An isoleucine wedged between a glutamate and an aspartate stands out near the C-terminal end of the target, the SKP1-like protein from Rosoideae. The binder was an 89-residue helical minibinder. A script chose its substitutions, and each candidate was compared with the working design, meaning the best one up to that point. All structures and binding effects described here were computed, and none was measured.

Target sequence: MSKVVRLRSSNNEVFEAAECMITMSKTIRTMINRFQDDQVVIIPLERVDSKTLATVREWCENHVTKSTQKQHQFVEGLDVDVLLHLLNTANYLDMKELGDHMREAIAERAQRKALEEIDPRSFHATVF

Starting binder: MSERLSREERRRRAAEVYQRHRDDRPQPGLSIPDRIDRLLARVERRDPARAARGYRIFDRELDRLGDDPRELDERYLRLLERITAALRS

Predicted structure:
């Protein structure tokens, strides 16, 4: 745990890897093990830009702290193109939970929007 | 298509192809093609004409998707988004 791990984005920004991201990404853990006993490890993630990595970090922090309502609100604030990009990023980083969440969120949102057009009252069911 | 599969059989085959290409994961539930079909079935109970538009989009895009396994999640999730946008029109 004394090793400093940093991530380099596709747009060449470097920042410290959050422990929650290391825990949840098999790809990151595998790459850490390949860099021997260096005190500082820089992991190149050539397919993920810095904005996306920041989004993944926030998702991971909410997940590991079990902040379910905060996580739901965070994901609801992302548009579908971002969710699709996160799904692809999850495949690249081998983050199963993130991928599962993105797929379910996209599908649920699409279903909800379609049903709200057909039955507006289902949108207000949680109010009562 | 020259060989006529029923619309339902074509959609079922799409779901099978999707599931086959997720073999490296635990099965989390319904495939995305199955979710589309269930959504359209729910809409059909209330508004058959609207559901028919959704099914036409689904069937047309299945012909374009073919059996190519690349980026299946993204392609089917984008198809789902297109269908839901058409249902909301």
């Amino acid at each position: 745990m004394s090793k400093v791990v940093r991530l380099r984005s596709s747009n060449n920004e470097v920042f410290e890897a959050a422990e929650c991201m290391i825990t949840m990404s098999k790809t990151i853990r595998t790459m850490i093990n390949r860099f021997q006993d260096d005190q500082v490890v820089i992991i190149p993630l050539e397919r993920v830009d810095s904005k996306t990595l920041a989004t993944v970090r926030e998702w991971c922090e909410n997940h590991v702290t079990k902040s379910t309502q905060k996580q739901h609100q965070f994901v609801e604030g992302l548009d579908v193109d971002v969710l699709l990009h996160l799904l692809n990023t999850a495949n690249y980083l081998d983050m199963k939970e993130l991928g599962d969440h993105m797929r379910e969120a996209i599908a649920e949102r699409a279903q909800r929007k379609a049903l709200e057009e057909i039955d507006p009252r289902s949108f207000h069911a949680t109010v009562f | 298509m020259s060989e006529r599969l029923s619309r339902e059989e074509r959609r079922r085959r799409a779901a099978e192809v999707y599931q086959r290409h997720r073999d490296d994961r635990p099965q989390p539930g319904l495939s995305i093609p199955d979710r589309i079909d269930r959504l359209l079935a729910r809409v059909e109970r209330r508004d058959p004409a609207r559901a028919a538009r959704g099914y036409r989009i689904f069937d047309r895009e299945l012909d374009r998707l073919g059996d190519d396994p690349r980026e299946l999640d993204e392609r089917y999730l984008r198809l789902l988004e297109r269908i839901t946008a058409a249902l909301r029109s």

The starting binder could not be placed reliably on the target. Below, target residues are always marked as such, and all others are the binder's.

## Candidate 1: R22E+R46F

Compared with the starting design, the binder carrying R22E+R46F showed a loss of predicted affinity. The pair reversed a charge in helix 1 and replaced another with an aromatic ring in helix 2. Neither version had a dependable binding geometry, so contacts could not explain the loss.

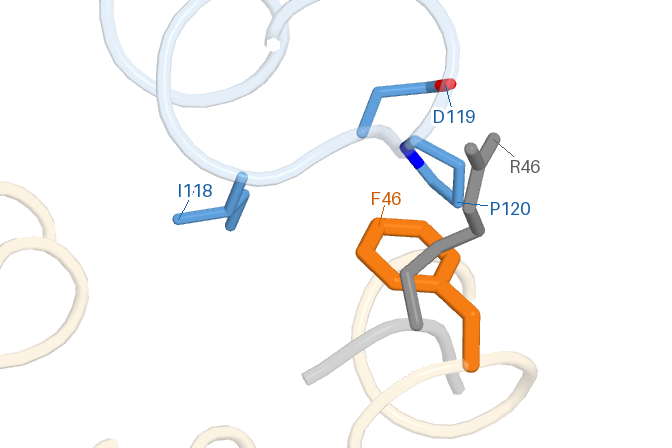
R46F near target Ile118, Asp119 and Pro120, with the old side chain in gray, the new one in orange and target residues in blue. The close-ups each come from a single predicted structure, whose polar contacts are dashed; the text follows the consensus of the predictions, so the two can differ.

## Candidate 2: L39Y+R46Y

With L39Y+R46Y, the binder was expected to bind less avidly. Helix 2 received bulky tyrosines in place of a leucine and an arginine. Its placement remained uncertain, leaving the cause unknown.

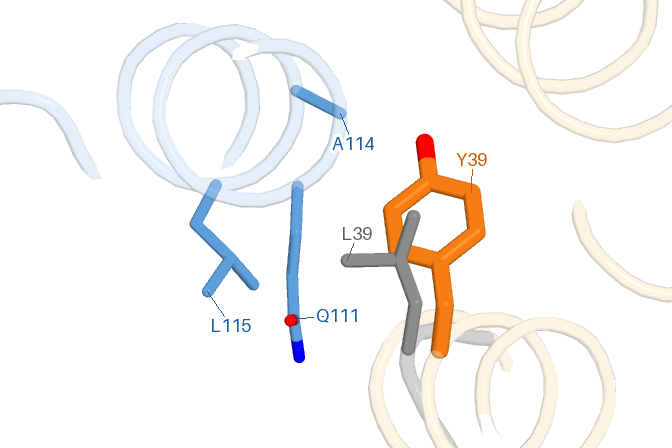
L39Y beside target Gln111, Ala114 and Leu115.

## Candidate 3: D47F+D73F

In the D47F+D73F variant, the modelled hold on the target was weaker. Aspartates in a loop and in helix 4 became phenylalanines. The added nonpolar surface produced no well-defined interface to interpret, and the starting design stayed.

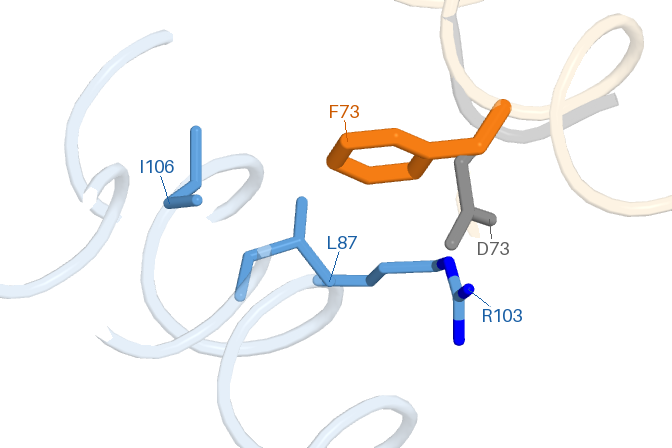
D73F near target Leu87, Arg103 and Ile106, with the old binder superimposed on the new pose.

## Candidate 4: D37Q+L87F

Here D37Q+L87F raised predicted binding, and the binder took up a definite position. Phe87 in helix 4 rested against target Ala114, whose small side chain leaves room for a ring. Gln37 in helix 2 made no lasting contact, though removing a negative charge may have suited a target surface rich in acidic residues. Either change could have mattered, and both entered the working design.

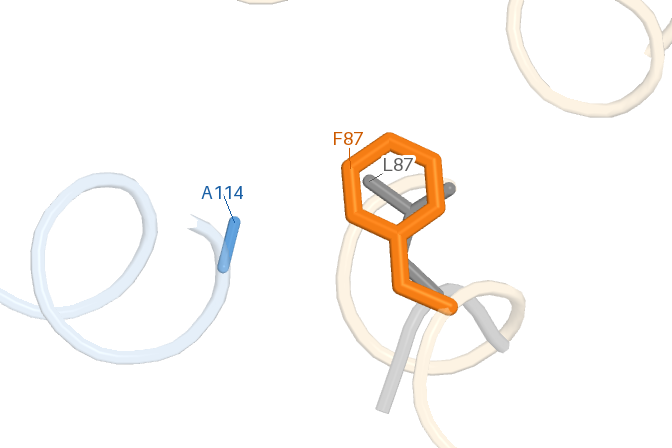
L87F next to target Ala114.

## Candidate 5: R25A+R35A

R25A+R35A sent computed binding far below that of the working design. Arg25, in a loop, had formed a salt bridge with target Asp94. Arg35 in helix 2 had paired with target Glu104 and lain against target Ala107. Alanine offers neither charge nor reach, and the binder lost its defined placement, though the two truncations need not have been equally costly.

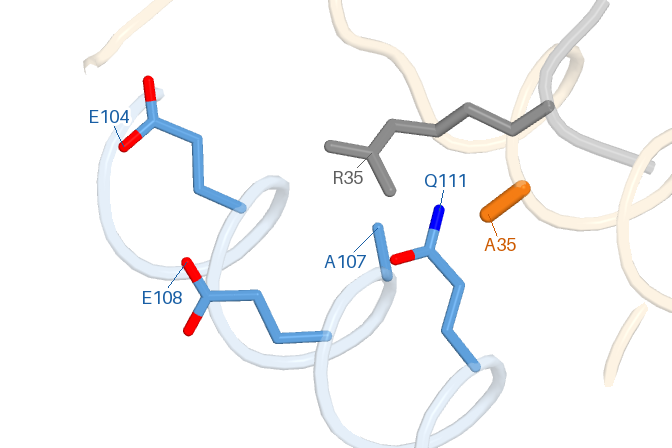
R35A facing target Glu104, Ala107, Glu108 and Gln111.

## Candidate 6: P26I+R35Q

Relative to the working design, the binder carrying P26I+R35Q lost predicted affinity. Pro26 had only grazed target Lys96, but proline also restricts the backbone, so isoleucine may have loosened the loop. Glutamine at 35 could still hydrogen-bond, without the charge that had paired with target Glu104. The resulting complex was too uncertain to separate these effects.

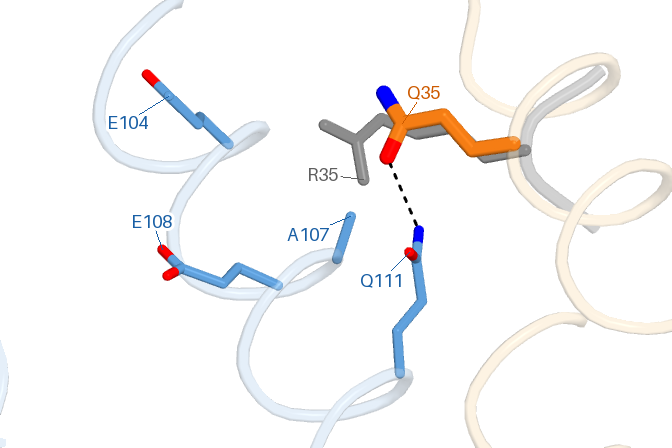
R35Q alongside target Glu104, Ala107, Glu108 and Gln111.

## Candidate 7: R46Y+T84I

With R46Y+T84I, the binder was predicted to bind far less avidly. Arg46 had leaned on target Ile118 and Asp119, forming a salt bridge with the latter, while Thr84 in helix 4 had nestled against target Ala110 and Ala114. No clear arrangement survived. Alanines let helices approach closely, so the larger isoleucine may have crowded that spot, or the tyrosine ring may have fitted poorly.

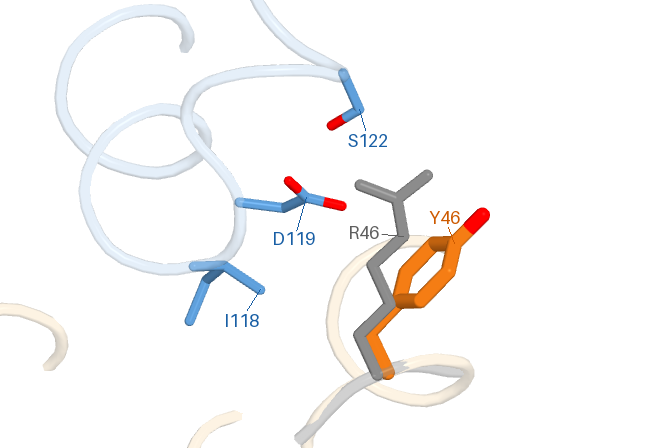
R46Y near target Ile118, Asp119 and Ser122, with the variant overlaid on the earlier design's pose.

## Candidate 8: R35M+R78Y

The R35M+R78Y variant had a much weaker modelled hold and no settled position. Methionine kept much of the length of Arg35 but could not pair with target Glu104. In helix 4, Arg78 had lain against target Leu84, a contact that a rigid ring perhaps could not reproduce.

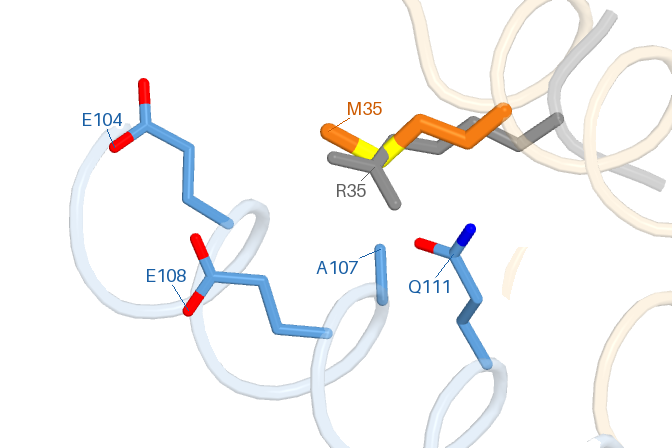
R35M opposite target Glu104, Ala107, Glu108 and Gln111.

## Candidate 9: R35H+R46D

Here R35H+R46D sharply lowered predicted binding and left the interface undefined. Histidine is short and mostly neutral, unlike the arginine that had reached target Glu104. Aspartate at 46 put a negative charge where arginine had met target Asp119, making repulsion a plausible contributor.

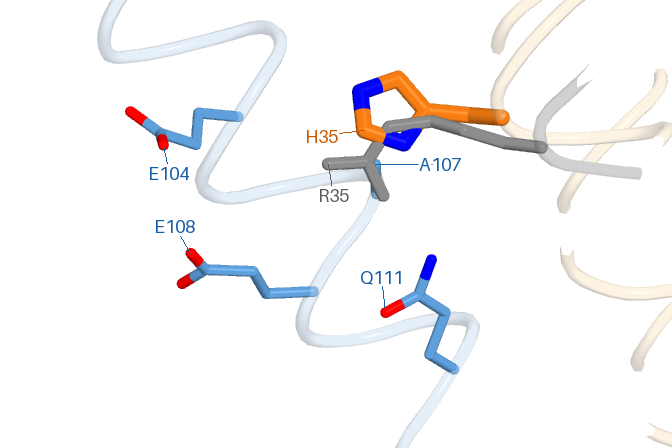
R35H with target Glu104, Ala107, Glu108 and Gln111.

## Candidate 10: R50Y+R78F

R50Y+R78F brought computed binding steeply down. Arg50 in helix 3 had both formed a salt bridge with target Glu117 and pressed against target Ile118, showing how arginine can combine a charged tip with a nonpolar stem. Tyrosine could not supply the charge, and phenylalanine reshaped the side chain that had met target Leu84. Either may have unsettled the binder, which no longer docked convincingly.

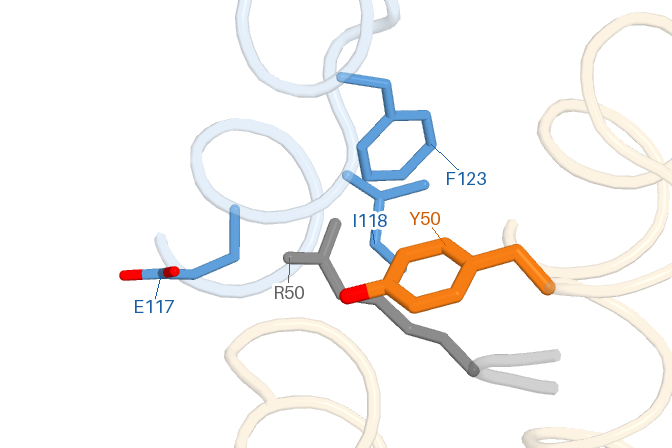
R50Y beside target Glu117, Ile118 and Phe123.

## Candidate 11: R35A+Q37D

Against the working design, the binder carrying R35A+Q37D showed lower predicted affinity. Alanine removed the reach toward target Glu104 and Ala107, while position 37, which had no persistent contact, regained its original aspartate. Both changes made the binder more negative, possibly a drawback near acidic target residues. Phe87 was still present, yet the placement became unreliable.

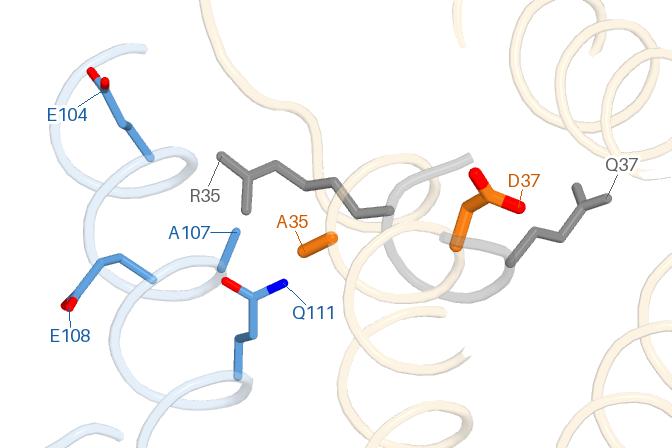
R35A+Q37D with target Glu104, Ala107, Glu108 and Gln111.

## Candidate 12: Q27D+L77V

With Q27D+L77V, the binder was expected to bind much less avidly. Gln27 in the loop had rested on target Asp100, where an aspartate would face a like charge. Leu77 in helix 4 had filled a patch formed by target Leu84, Arg103, Ile106 and Ala107, which the shorter valine would probably underfill. Either could explain why the binder no longer found a clear seat.

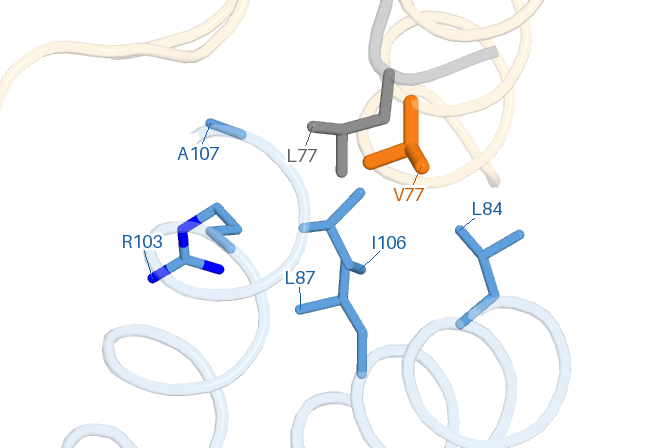
L77V among target Leu84, Leu87, Arg103, Ile106 and Ala107.

## Candidate 13: R25K+R78V

In the R25K+R78V variant, the predicted hold was weaker and the geometry doubtful. Lysine preserved the charge that had paired with target Asp94, whereas valine greatly shortened the side chain that had touched target Leu84. Lost reach at 78 was a reasonable suspect, though it was not tested alone.

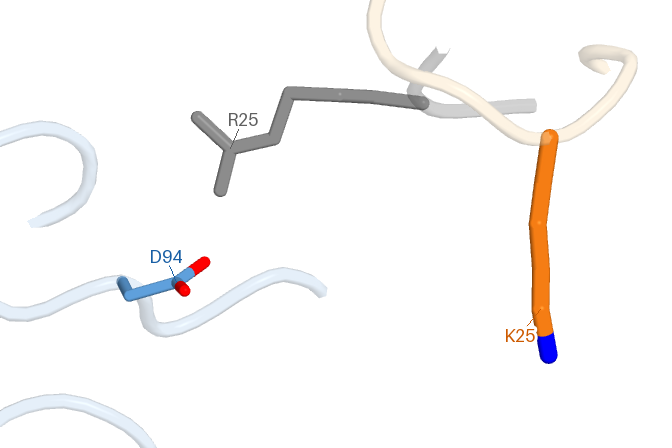
R25K near target Asp94, with the variant superimposed on the earlier design's pose.

## Candidate 14: R50K+F87L

Here R50K+F87L lowered modelled binding. Lysine kept the charge of Arg50 but lacked the broad guanidinium group that had engaged target Glu117, and leucine replaced the ring beside target Ala114. Although both changes were conservative, the complex became ill-defined, and neither could be singled out.

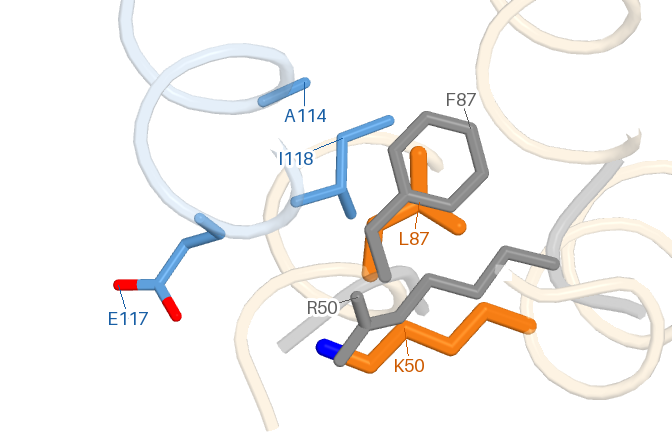
R50K+F87L beside target Ala114, Glu117 and Ile118.

## Candidate 15: D24E+R25A

D24E+R25A moved predicted binding up. Position 24 in helix 1 had no consistent target contact before or after, and Ala25 gave up the salt bridge to target Asp94. Further along the loop, however, Gln27 gained contact with target Arg103, and Pro28 with target Asp100. The loop seemed to have settled differently, repaying the lost ion pair. Both substitutions were carried forward.

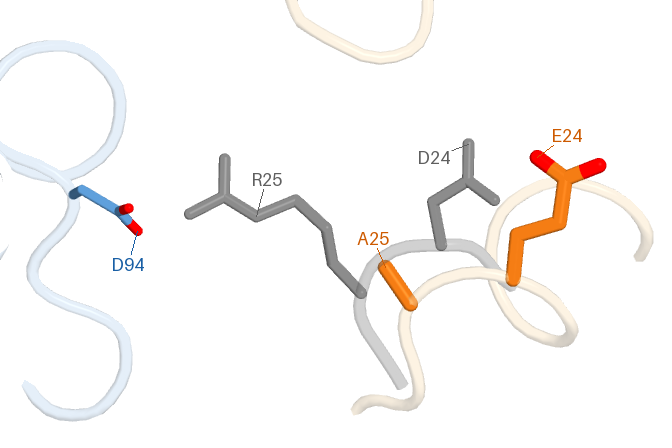
D24E+R25A with target Asp94.

## Candidate 16: L39K+E74I

Compared with the new working design, the binder carrying L39K+E74I showed a large loss of computed affinity. Leu39 had sat against target Ala114 and Leu115, a nonpolar spot where burying lysine would probably be costly. Glu74 in helix 4 had made a hydrogen bond to target Asn88, which an isoleucine side chain cannot do. No trustworthy placement remained.

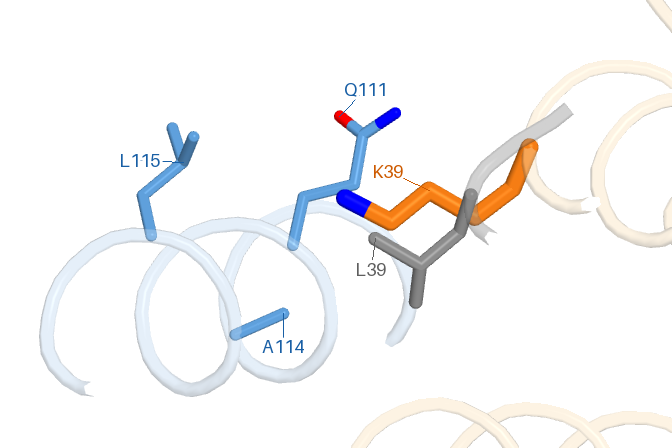
L39K facing target Gln111, Ala114 and Leu115.

## Candidate 17: R35Q+E81I

With R35Q+E81I, the binder was predicted to bind more avidly. Gln35 kept the hydrogen bond that Arg35 had by then formed with target Gln111, while letting go of target Glu104 and Ala107. In helix 4, Glu81 had touched target Val80, whereas Ile81 met target Ile106. Leu80 also gained contact with target Gln111, and Leu77 parted from target Leu84.

Since R35Q had been part of a loss alongside P26I, the nonpolar match at 81 was an attractive explanation, but the working design had also changed in between. Both substitutions were kept.

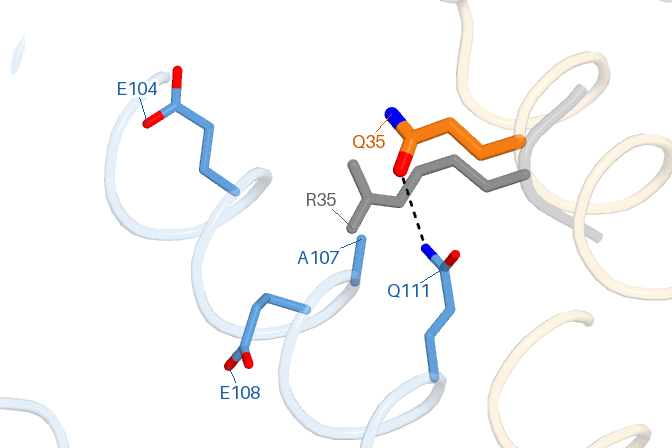
R35Q near target Glu104, Ala107, Glu108 and Gln111.

## Candidate 18: R22Y+F87I

In the R22Y+F87I variant, the modelled hold was far weaker. Arg22 in helix 1 had stood close to the like charge of target Arg103, so replacing it might have brought relief, yet the binder lost its defined position. Phe87 had lain across target Ala114 and Ile118. Isoleucine, which branches close to the backbone, may have fitted there poorly, or the tyrosine may have been disruptive.

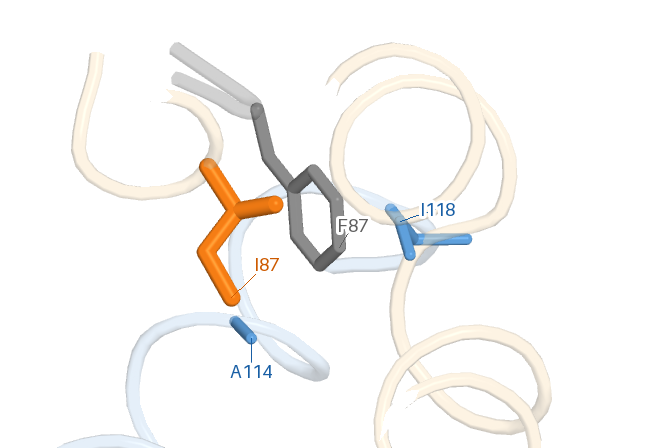
F87I beside target Ala114 and Ile118, with the variant overlaid on the earlier design's pose.

## Candidate 19: R46I+F87L

Here R46I+F87L raised predicted binding. Ile46 stayed against target Ile118 and Asp119 without the salt bridge, while Arg42 took over the pairing with target Asp119 and hydrogen-bonded to target Ser122. Leu87 only brushed target Ile118 and no longer reached target Ala114.

Elsewhere, Arg88 came to rest on target Lys113 instead of target Glu117, though it formed a salt bridge with the latter. Leu39 lost contact with target Gln111, and Leu80 with target Ala110. The gain may have reflected a division of labour, with isoleucine covering nonpolar surface and a nearby arginine meeting the charge. Neither substitution was isolated, and both were retained.

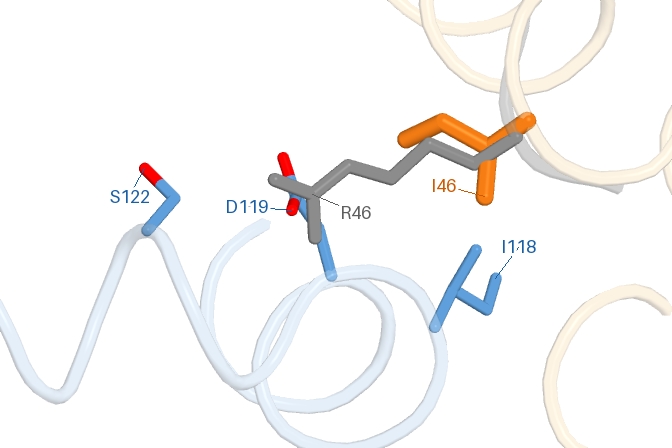
R46I next to target Ile118, Asp119 and Ser122.

## The final design and what the target favored

Candidate 19 was the best overall, with a confidently modelled interface and far better predicted binding than the start. It carried D24E+R25A+R35Q+D37Q+R46I+E81I, position 87 having returned to leucine.

Final binder: MSERLSREERRRRAAEVYQRHRDEAPQPGLSIPDQIQRLLARVERIDPARAARGYRIFDRELDRLGDDPRELDERYLRLLIRITAALRS

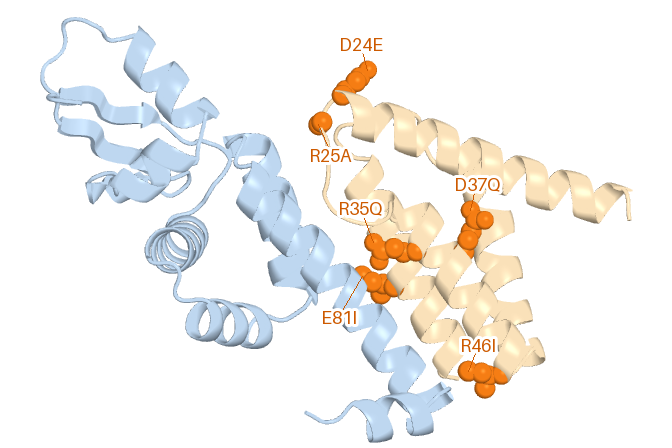
The whole final complex, with the target in pale blue, the binder in pale orange and side chains that differ from the start as orange spheres.

The predictions favored a largely aliphatic core. On helix 4, Leu77, Leu80 and Ile81 covered the stretch around target Ile106 and Ala107, and the compact Thr84 fitted against target Ala110 and Ala114. On helix 2, Leu39 met target Leu115, while Val43 and Ile46 gathered around target Ile118, the isoleucine between two acids.

Around that core, they favored complementary polar groups: Arg50 and Arg88 for target Glu117, Arg42 for target Asp119, and Asp73 for target Arg103. Gln35 and Glu74 supplied hydrogen bonds to target Gln111 and Asn88, respectively. The loop of Pro26, Gln27 and Pro28 lay along target Lys96, Arg103 and Asp100.

The predictions disfavored candidates with lysine at 39, aspartate at 27 or 46, a shorter side chain at 77, a larger one at 84, an aromatic ring at 46, or replacements for Arg50, Glu74 or Arg78. Because substitutions always came in pairs, each warning is an inference. Salt bridges were not all indispensable: those at 25, 35 and 46 were each surrendered in a candidate with better predicted binding, and each time new contacts formed elsewhere.